The target is a DUF433 domain-containing protein from bacteria.

Target sequence: MRSSIIHRDPDILNGEPVFRGTRVPVQVLFDYLQYSTIDEFLIGYPHIDRAMVNEVLTVAANQLTRRRARHERTA

Starting binder sequence: SKKNKIHIIKISYERIKRLAKDPADAESFVEILAGAVKIIVRAGGDVPKDLGDKVEEEFSKLSPSERPAFFEKNLAKVEEQIKKLEQ

Folding the sequences together gives this model.
């Protein structure tokens, strides 16, 4: 699934996924959600909105709940 | 809760501490620091409400050679606030 909200750039945190238009790692959202809410996260990162968070959660949920439907093996 | 906010601040602190070791990560350091400061304010920390915006503005004016002192100063501030909040 291609998401316009998640961005990977080798020059940003060695390609760690970040919210598009920011240098905030997606992992920061998951760290927050262990102890708090989406609303608290959005207060901390006002350049990230709820739609961006929901898209990330959708992508993560799809990856966690999918069988291994595709394996990219190219030479 | 305040306890949960302290946990988030600690996780953010450890992340920015690691980011401070690589100048290429400076912009990520600042964005995560700004977020952590906002949570410090909401947890009852004694810092200005707009400190997150002010650290971003300060950073935008720094030369690369000034970045290590900026990292050290702000890491110490976050660590100090964690200790105060845990009292």
């Amino acid at each position: 699934m291609r998401s316009s909200i998640i961005h990977r750039d080798p020059d940003i945190l060695n390609g760690e996924p970040v919210f598009r238009g920011t240098r905030v790692p997606v992992q920061v959202l998951f760290d927050y959600l262990q102890y708090s809410t989406i609303d608290e996260f959005l207060i901390g990162y006002p350049h990230i909105d709820r739609a961006m968070v929901n898209e990330v959660l959708t992508v993560a949920a799809n990856q966690l709940t999918r069988r291994r439907a595709r394996h990219e093996r190219t030479a | 809760s305040k306890k949960n906010k302290i946990h988030i601040i600690k996780i953010s602190y450890e992340r920015i501490k690691r980011l401070a070791k690589d100048p290429a990560d400076a912009e990520s350091f600042v964005e995560i620091l700004a977020g952590a400061v906002k949570i410090i304010v909401r947890a009852g920390g004694d810092v200005p409400k707009d400190l997150g915006d002010k650290v971003e503005e300060e950073f935008s004016k720094l030369s690369p050679s000034e970045r290590p002192a900026f990292f050290e100063k702000n890491l110490a501030k976050v660590e100090e606030q964690i200790k105060k909040l845990e009292q």

All structures and effects on binding described here are computed, and none has been measured.

Is the interaction with the target likely to be reinforced by H7K?

Yes, it is likely reinforced, and this mutant becomes the running best. In the binder's first helix, lysine rests against the target's Tyr35 just as histidine does. Nearby, binder Asn4 loses its hydrogen bond to that tyrosine's backbone, so the contacts do not explain the gain.

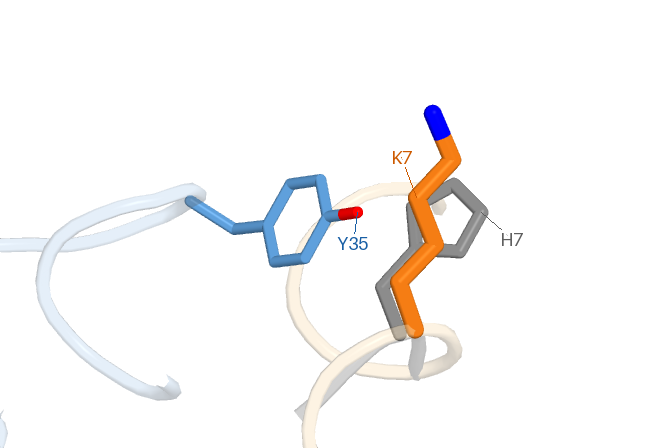
H7K is shown beside target Tyr35, with the old side chain in gray, the new one in orange and the target in blue. Each close-up shows one of several predicted models, with close polar atoms joined by dashes; the text counts only contacts that most of the models share.

Might the I8V+E31N+K38R mutant be expected to bind the target more poorly?

No, it should bind better, and all three mutations carry forward. In the first helix, Val8 keeps contact with target Tyr32 but lets go of Tyr35. In the second, Asn31 still touches target Val24 and hydrogen-bonds to the Arg23 backbone, while giving up Thr22. Binder Arg38 stays against target Gly44, adds a hydrogen bond to its backbone and reaches Pro46. Binder Asn4 also regains its hydrogen bond, and Lys5 forms a salt bridge with target Glu40. The added polar contacts may help, but no single mutation can take the credit.

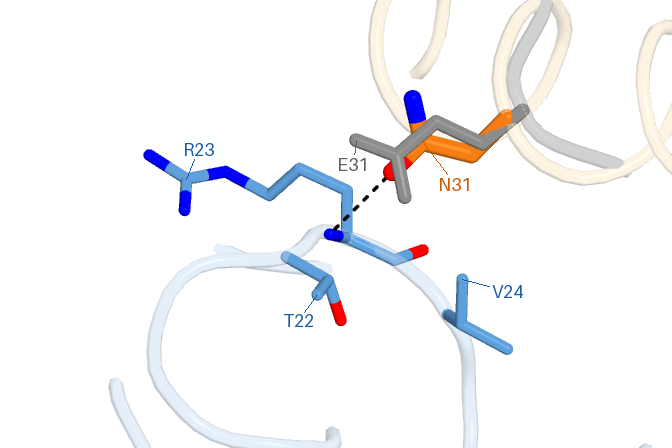
E31N is shown with target Thr22, Arg23 and Val24.

Is the N4L mutant worth pursuing for binding?

No, it is predicted to bind far worse. Binder Asn4 lies against target Tyr35 and hydrogen-bonds to its backbone, a bond that leucine's side chain cannot make. That may contribute, though the mutant cannot be placed reliably on the target.

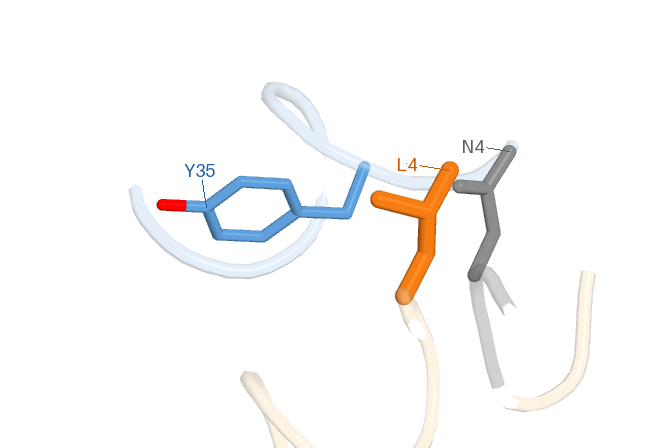
N4L is shown next to target Tyr35.

Is I32Q likely to reinforce the interaction?

No, it likely undermines it severely. Ile32, in the binder's second helix, sits against target Pro25 and Val28, whereas glutamine keeps only Pro25. The binder also loses the Lys5 salt bridge and the contact of Asp25 with target Leu13. A polar amide probably suits this nonpolar patch poorly.

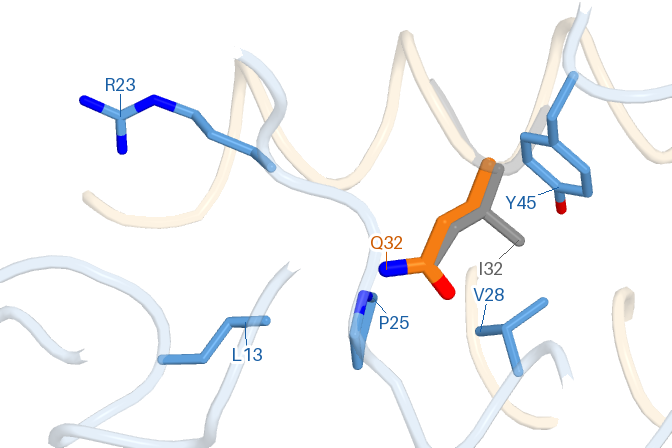
I32Q is shown among target Leu13, Arg23, Pro25, Val28 and Tyr45.

Might D25N+N31L+R38A be expected to weaken binding?

Yes, much poorer binding is expected, and no dependable arrangement of the complex emerges. In the running best, the binder's loop residue Asp25 touches target Leu13, while Asn31 and Arg38 hydrogen-bond to the target's backbone. Leucine and alanine side chains cannot form those bonds, and alanine lacks arginine's reach, but the three effects cannot be separated.

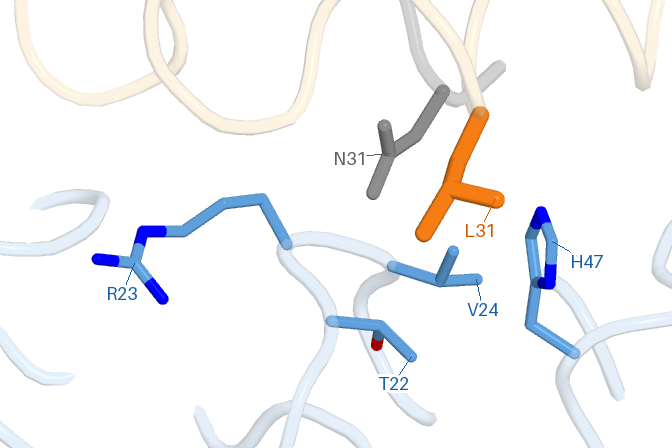
N31L, overlaid on the earlier design's pose, is shown with target Thr22, Arg23, Val24 and His47.

Is I32E worth pursuing for binding?

No, its predicted binding is far worse. The binder's isoleucine covers target Pro25 and Val28, and with glutamate there the binder's position becomes uncertain. Burying a charge against nonpolar side chains is probably costly, in keeping with the glutamine result.

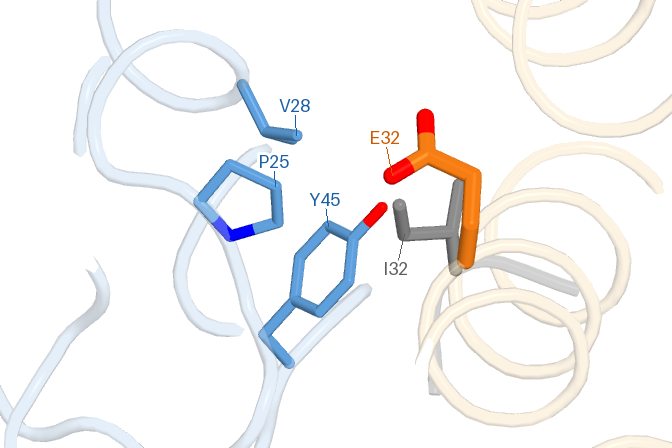
I32E is shown with target Pro25, Val28 and Tyr45.

Is the interaction likely to be reinforced by K5L+I11V+R42W?

No, it is likely much weakened. Binder Lys5 and Arg42, one on each helix, both form salt bridges with target Glu40. Leu5 only grazes the target, and Trp42 lies against target Glu40 and Ile43 with no charge to offer. The smaller Val11 keeps target Asp31 but loses Tyr35. Elsewhere, binder Arg15 parts from target Val28 and Asp31, and binder Asn31 loses its hydrogen bond. The lost charge pairing is a plausible cause, though the mutations are not tested separately.

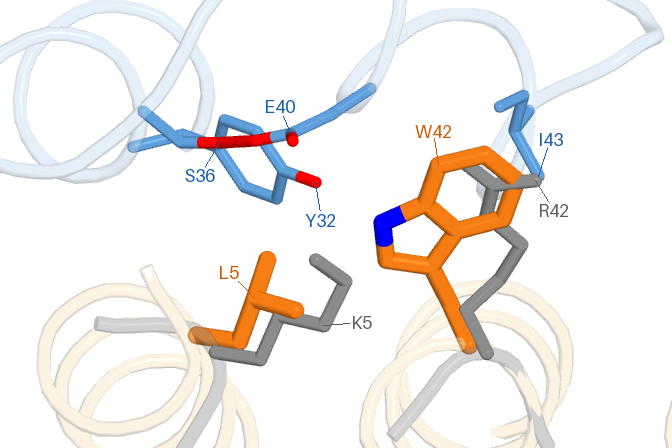
R42W and K5L are shown with target Tyr32, Ser36, Glu40 and Ile43.

Might the N31I mutant be expected to bind more poorly?

No, binding should be similar, and the running best keeps Asn31. Isoleucine gives up the hydrogen bond to the backbone of target Arg23, stays against Val24 and gains Tyr45, while binder Ile32 slips off target Val28. The new nonpolar contact may roughly repay these losses.

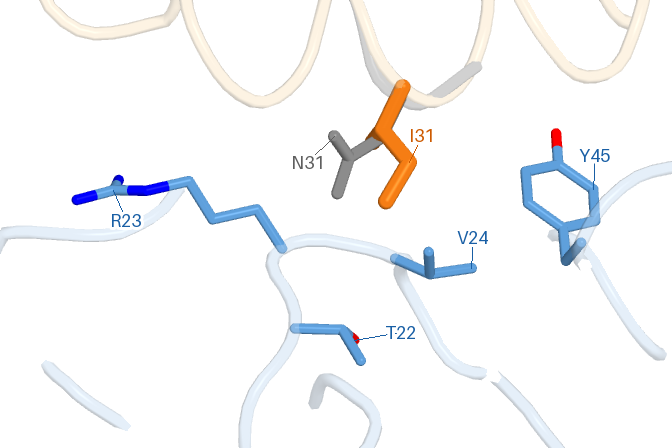
N31I is shown with target Thr22, Arg23, Val24 and Tyr45.

Is the I11Y+R15Y+I32M mutant worth pursuing for binding?

No, it is computed to bind worse. Binder Tyr11 gains a hydrogen bond to target Asp31 but leaves Tyr35. Replacing Arg15 in the first helix removes salt bridges to target Glu16 and Asp31, and the new ring rests on Pro25 and Val28. Binder Met32 keeps target Val28 but loses Pro25. Contacts shift elsewhere too: binder Phe29 replaces Asp25 against target Leu13, binder Glu56 hydrogen-bonds to target His47, and binder Ser28 loses its bond to target Arg23. The new contacts apparently fail to make up for the old ones.

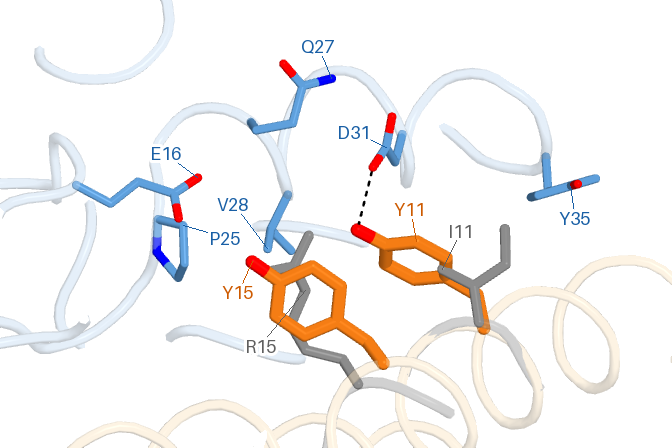
R15Y and I11Y are shown with target Glu16, Pro25, Gln27, Val28, Asp31 and Tyr35.

Is V8Q likely to reinforce the interaction with the target?

No, it likely undermines it greatly. Binder Val8 nestles against target Tyr32, while the glutamine mutant yields no trustworthy model of the complex. Since both isoleucine and valine are accommodated here, the aromatic ring seems to prefer a branched, nonpolar neighbour.

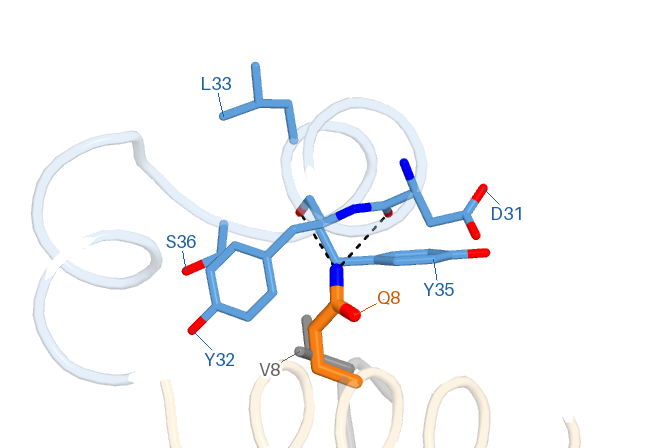
V8Q is shown with target Asp31, Tyr32, Leu33, Tyr35 and Ser36.

Might the R42Y mutant be expected to bind the target more poorly?

Yes, poorer binding is expected. Tyrosine touches target Glu40 and Ile43 but cannot reproduce arginine's salt bridge to the glutamate. Binder Asn31 also loses its hydrogen bond, although N31I suggests that bond is replaceable. The missing positive charge is therefore the likelier cause.

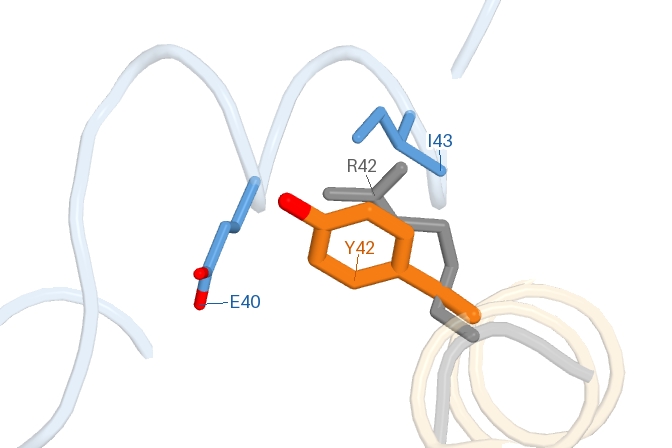
R42Y is shown beside target Glu40 and Ile43.

Is I32E+A34K+R42K worth pursuing for binding?

No, it is predicted to bind far worse, and its contacts are too uncertain to read. In the running best, Ala34 only brushes target Gly44, and Arg42 pairs with target Glu40, as lysine could in principle do. I32E again puts a charge where the binder meets target Pro25 and Val28. Its effect alone could account for the result, which says little about either lysine.

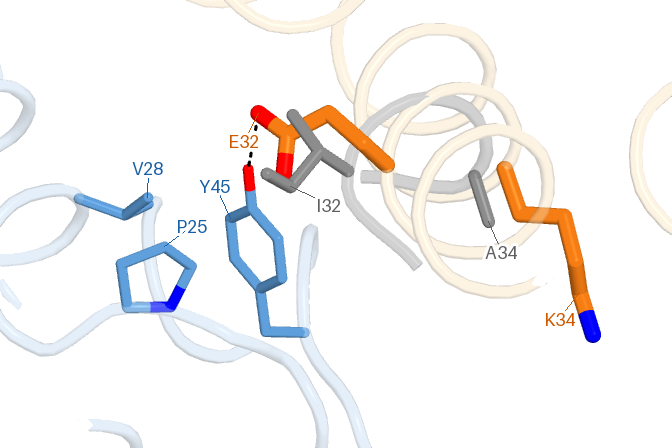
I32E and A34K are shown with target Pro25, Val28 and Tyr45.

Is the interaction likely to be reinforced by K5R+G35M+R42K?

No, it is likely undermined by a wide margin, with no credible placement on the target. Binder positions 5 and 42 keep the positive charges that pair with target Glu40 in the running best. Gly35, in the second helix, lies just within reach of target Tyr32, Gly44 and Tyr45. Methionine may be too bulky for that close approach, though no mutant tests it alone.

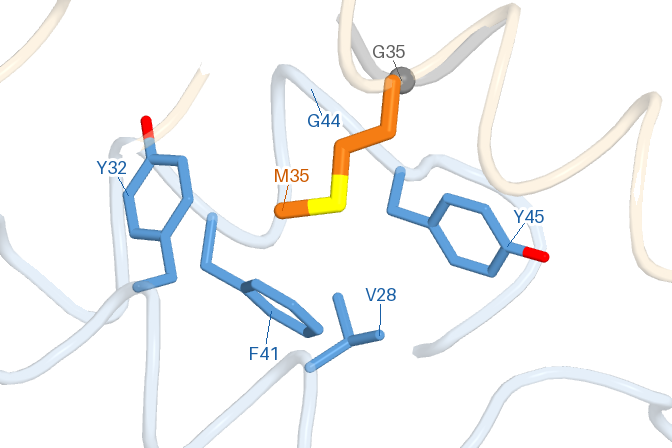
G35M is shown among target Val28, Tyr32, Phe41, Gly44 and Tyr45.

Might the I39L mutant be expected to bind more poorly?

No, it should bind better, and it becomes the running best. In the second helix, leucine touches target Tyr32 and Glu40 as isoleucine does. Binder Arg42 now lies against that glutamate as well as pairing with its charge, while binder Arg15 loses target Val28. Leucine branches farther from the backbone and generally suits helices better, which may let this region fit more snugly.

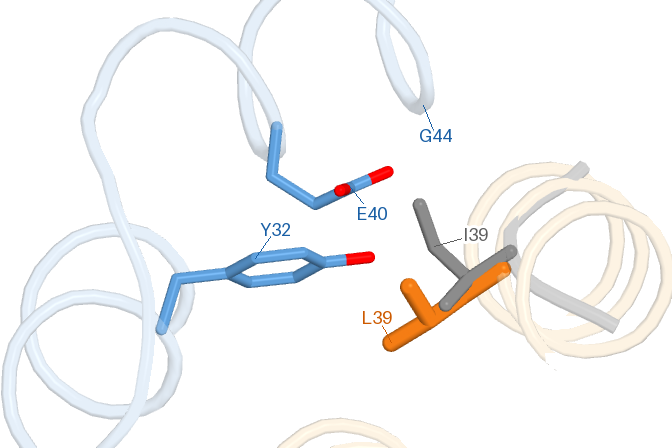
I39L is shown with target Tyr32, Glu40 and Gly44.

Is the N4Q+E27Q+L39R mutant worth pursuing for binding?

No, its modelled binding is far worse. Binder Gln4 stays against target Tyr35 without the backbone hydrogen bond, and Gln27 in the second helix stays against target Arg23 without the salt bridge. Binder Arg39 keeps target Tyr32 and Glu40 and adds a salt bridge to the latter. That gain may be outweighed by the lost polar contacts, or by crowding a positive charge beside binder Arg38 and Arg42.

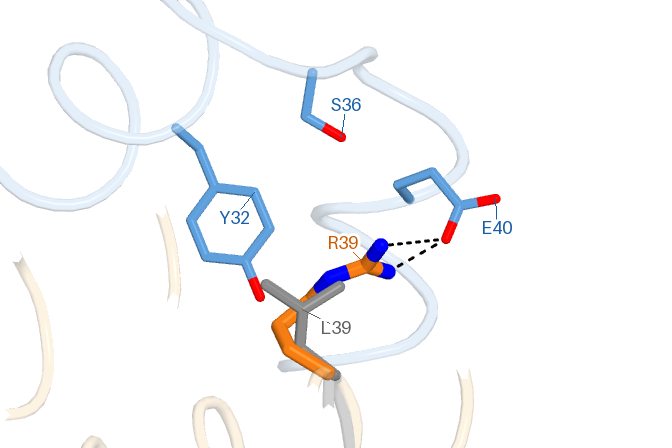
L39R is shown with target Tyr32, Ser36 and Glu40.

Is R38L likely to reinforce the interaction?

No, it likely weakens it sharply. Binder Arg38 hydrogen-bonds to the backbone of target Gly44 and lies along Gly44 and Pro46. Leucine trades all of this for contact with target Ile43, and binder Asn31 loses its hydrogen bond too. Backbone carbonyls are exposed at the end of a helix, so this part of the target probably favors a long, positive hydrogen-bond donor.

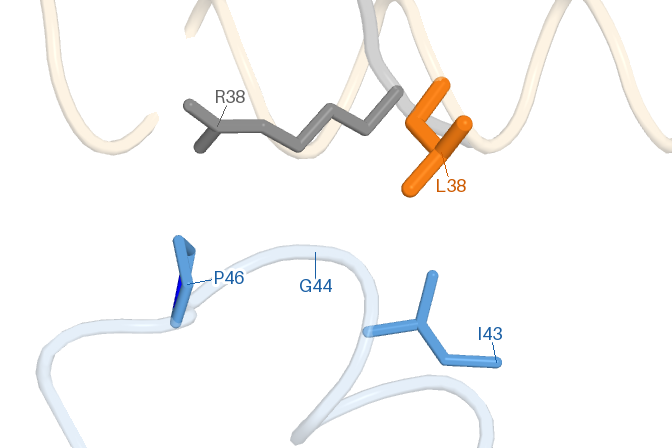
R38L is shown with target Ile43, Gly44 and Pro46.

Might N4L be expected to weaken binding now that the running best carries Leu39?

Yes, poorer binding is expected here too. Leucine keeps the contact with target Tyr35 but lacks the hydrogen bond to its backbone, as does glutamine at this position. Asparagine's short amide seems the best fit, although H7K improves predicted binding while losing the same bond, so the bond may not be the whole explanation.

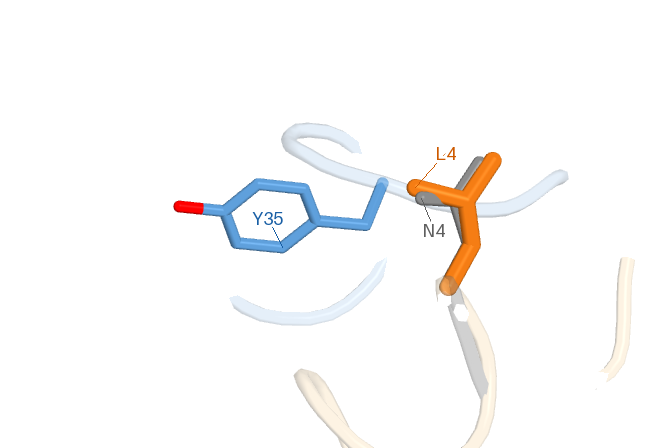
N4L is shown against target Tyr35.

Which design comes out best overall?

It is H7K+I8V+E31N+K38R+I39L, which is predicted to bind far better than the start and has a confidently modelled interface.

Final binder sequence: SKKNKIKVIKISYERIKRLAKDPADAESFVNILAGAVRLIVRAGGDVPKDLGDKVEEEFSKLSPSERPAFFEKNLAKVEEQIKKLEQ

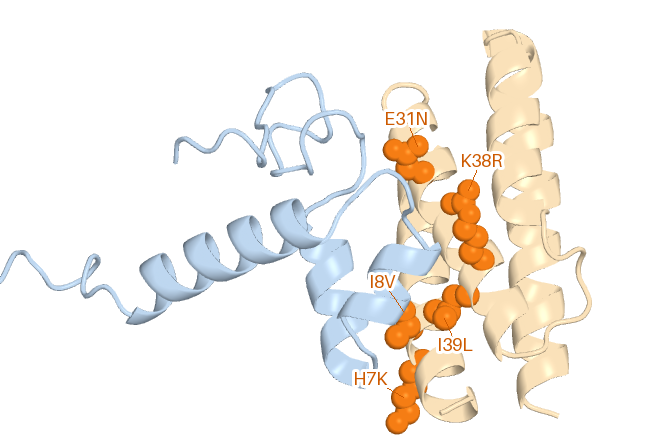
The whole final complex is shown with the target in pale blue, the binder in pale orange and the side chains that differ from the start as orange spheres.

What does this target want from a binder?

The predictions favor two helices with nonpolar side chains at the centre of the interface: Val8 against target Tyr32, Ile32 against target Pro25 and Val28, and leucine in preference to isoleucine at position 39. Beside these, binder Asn4, Lys7 and Ile11 gather around target Tyr35.

Around that centre, they favor matched charges and hydrogen bonds to the target's backbone. Single mutations support Asn4 at target Tyr35, Arg38 at target Gly44 and Arg42 at target Glu40. The case for Arg15 opposite target Asp31, Glu27 opposite target Arg23 and glycine at binder position 35 rests only on combined mutations. Binder position 31 is more forgiving, accepting asparagine or isoleucine about equally.

The predictions argue against glutamine at binder position 8, polar or charged side chains at 32, leucine at 4 or 38, and an aromatic ring in place of the positive charge at 42.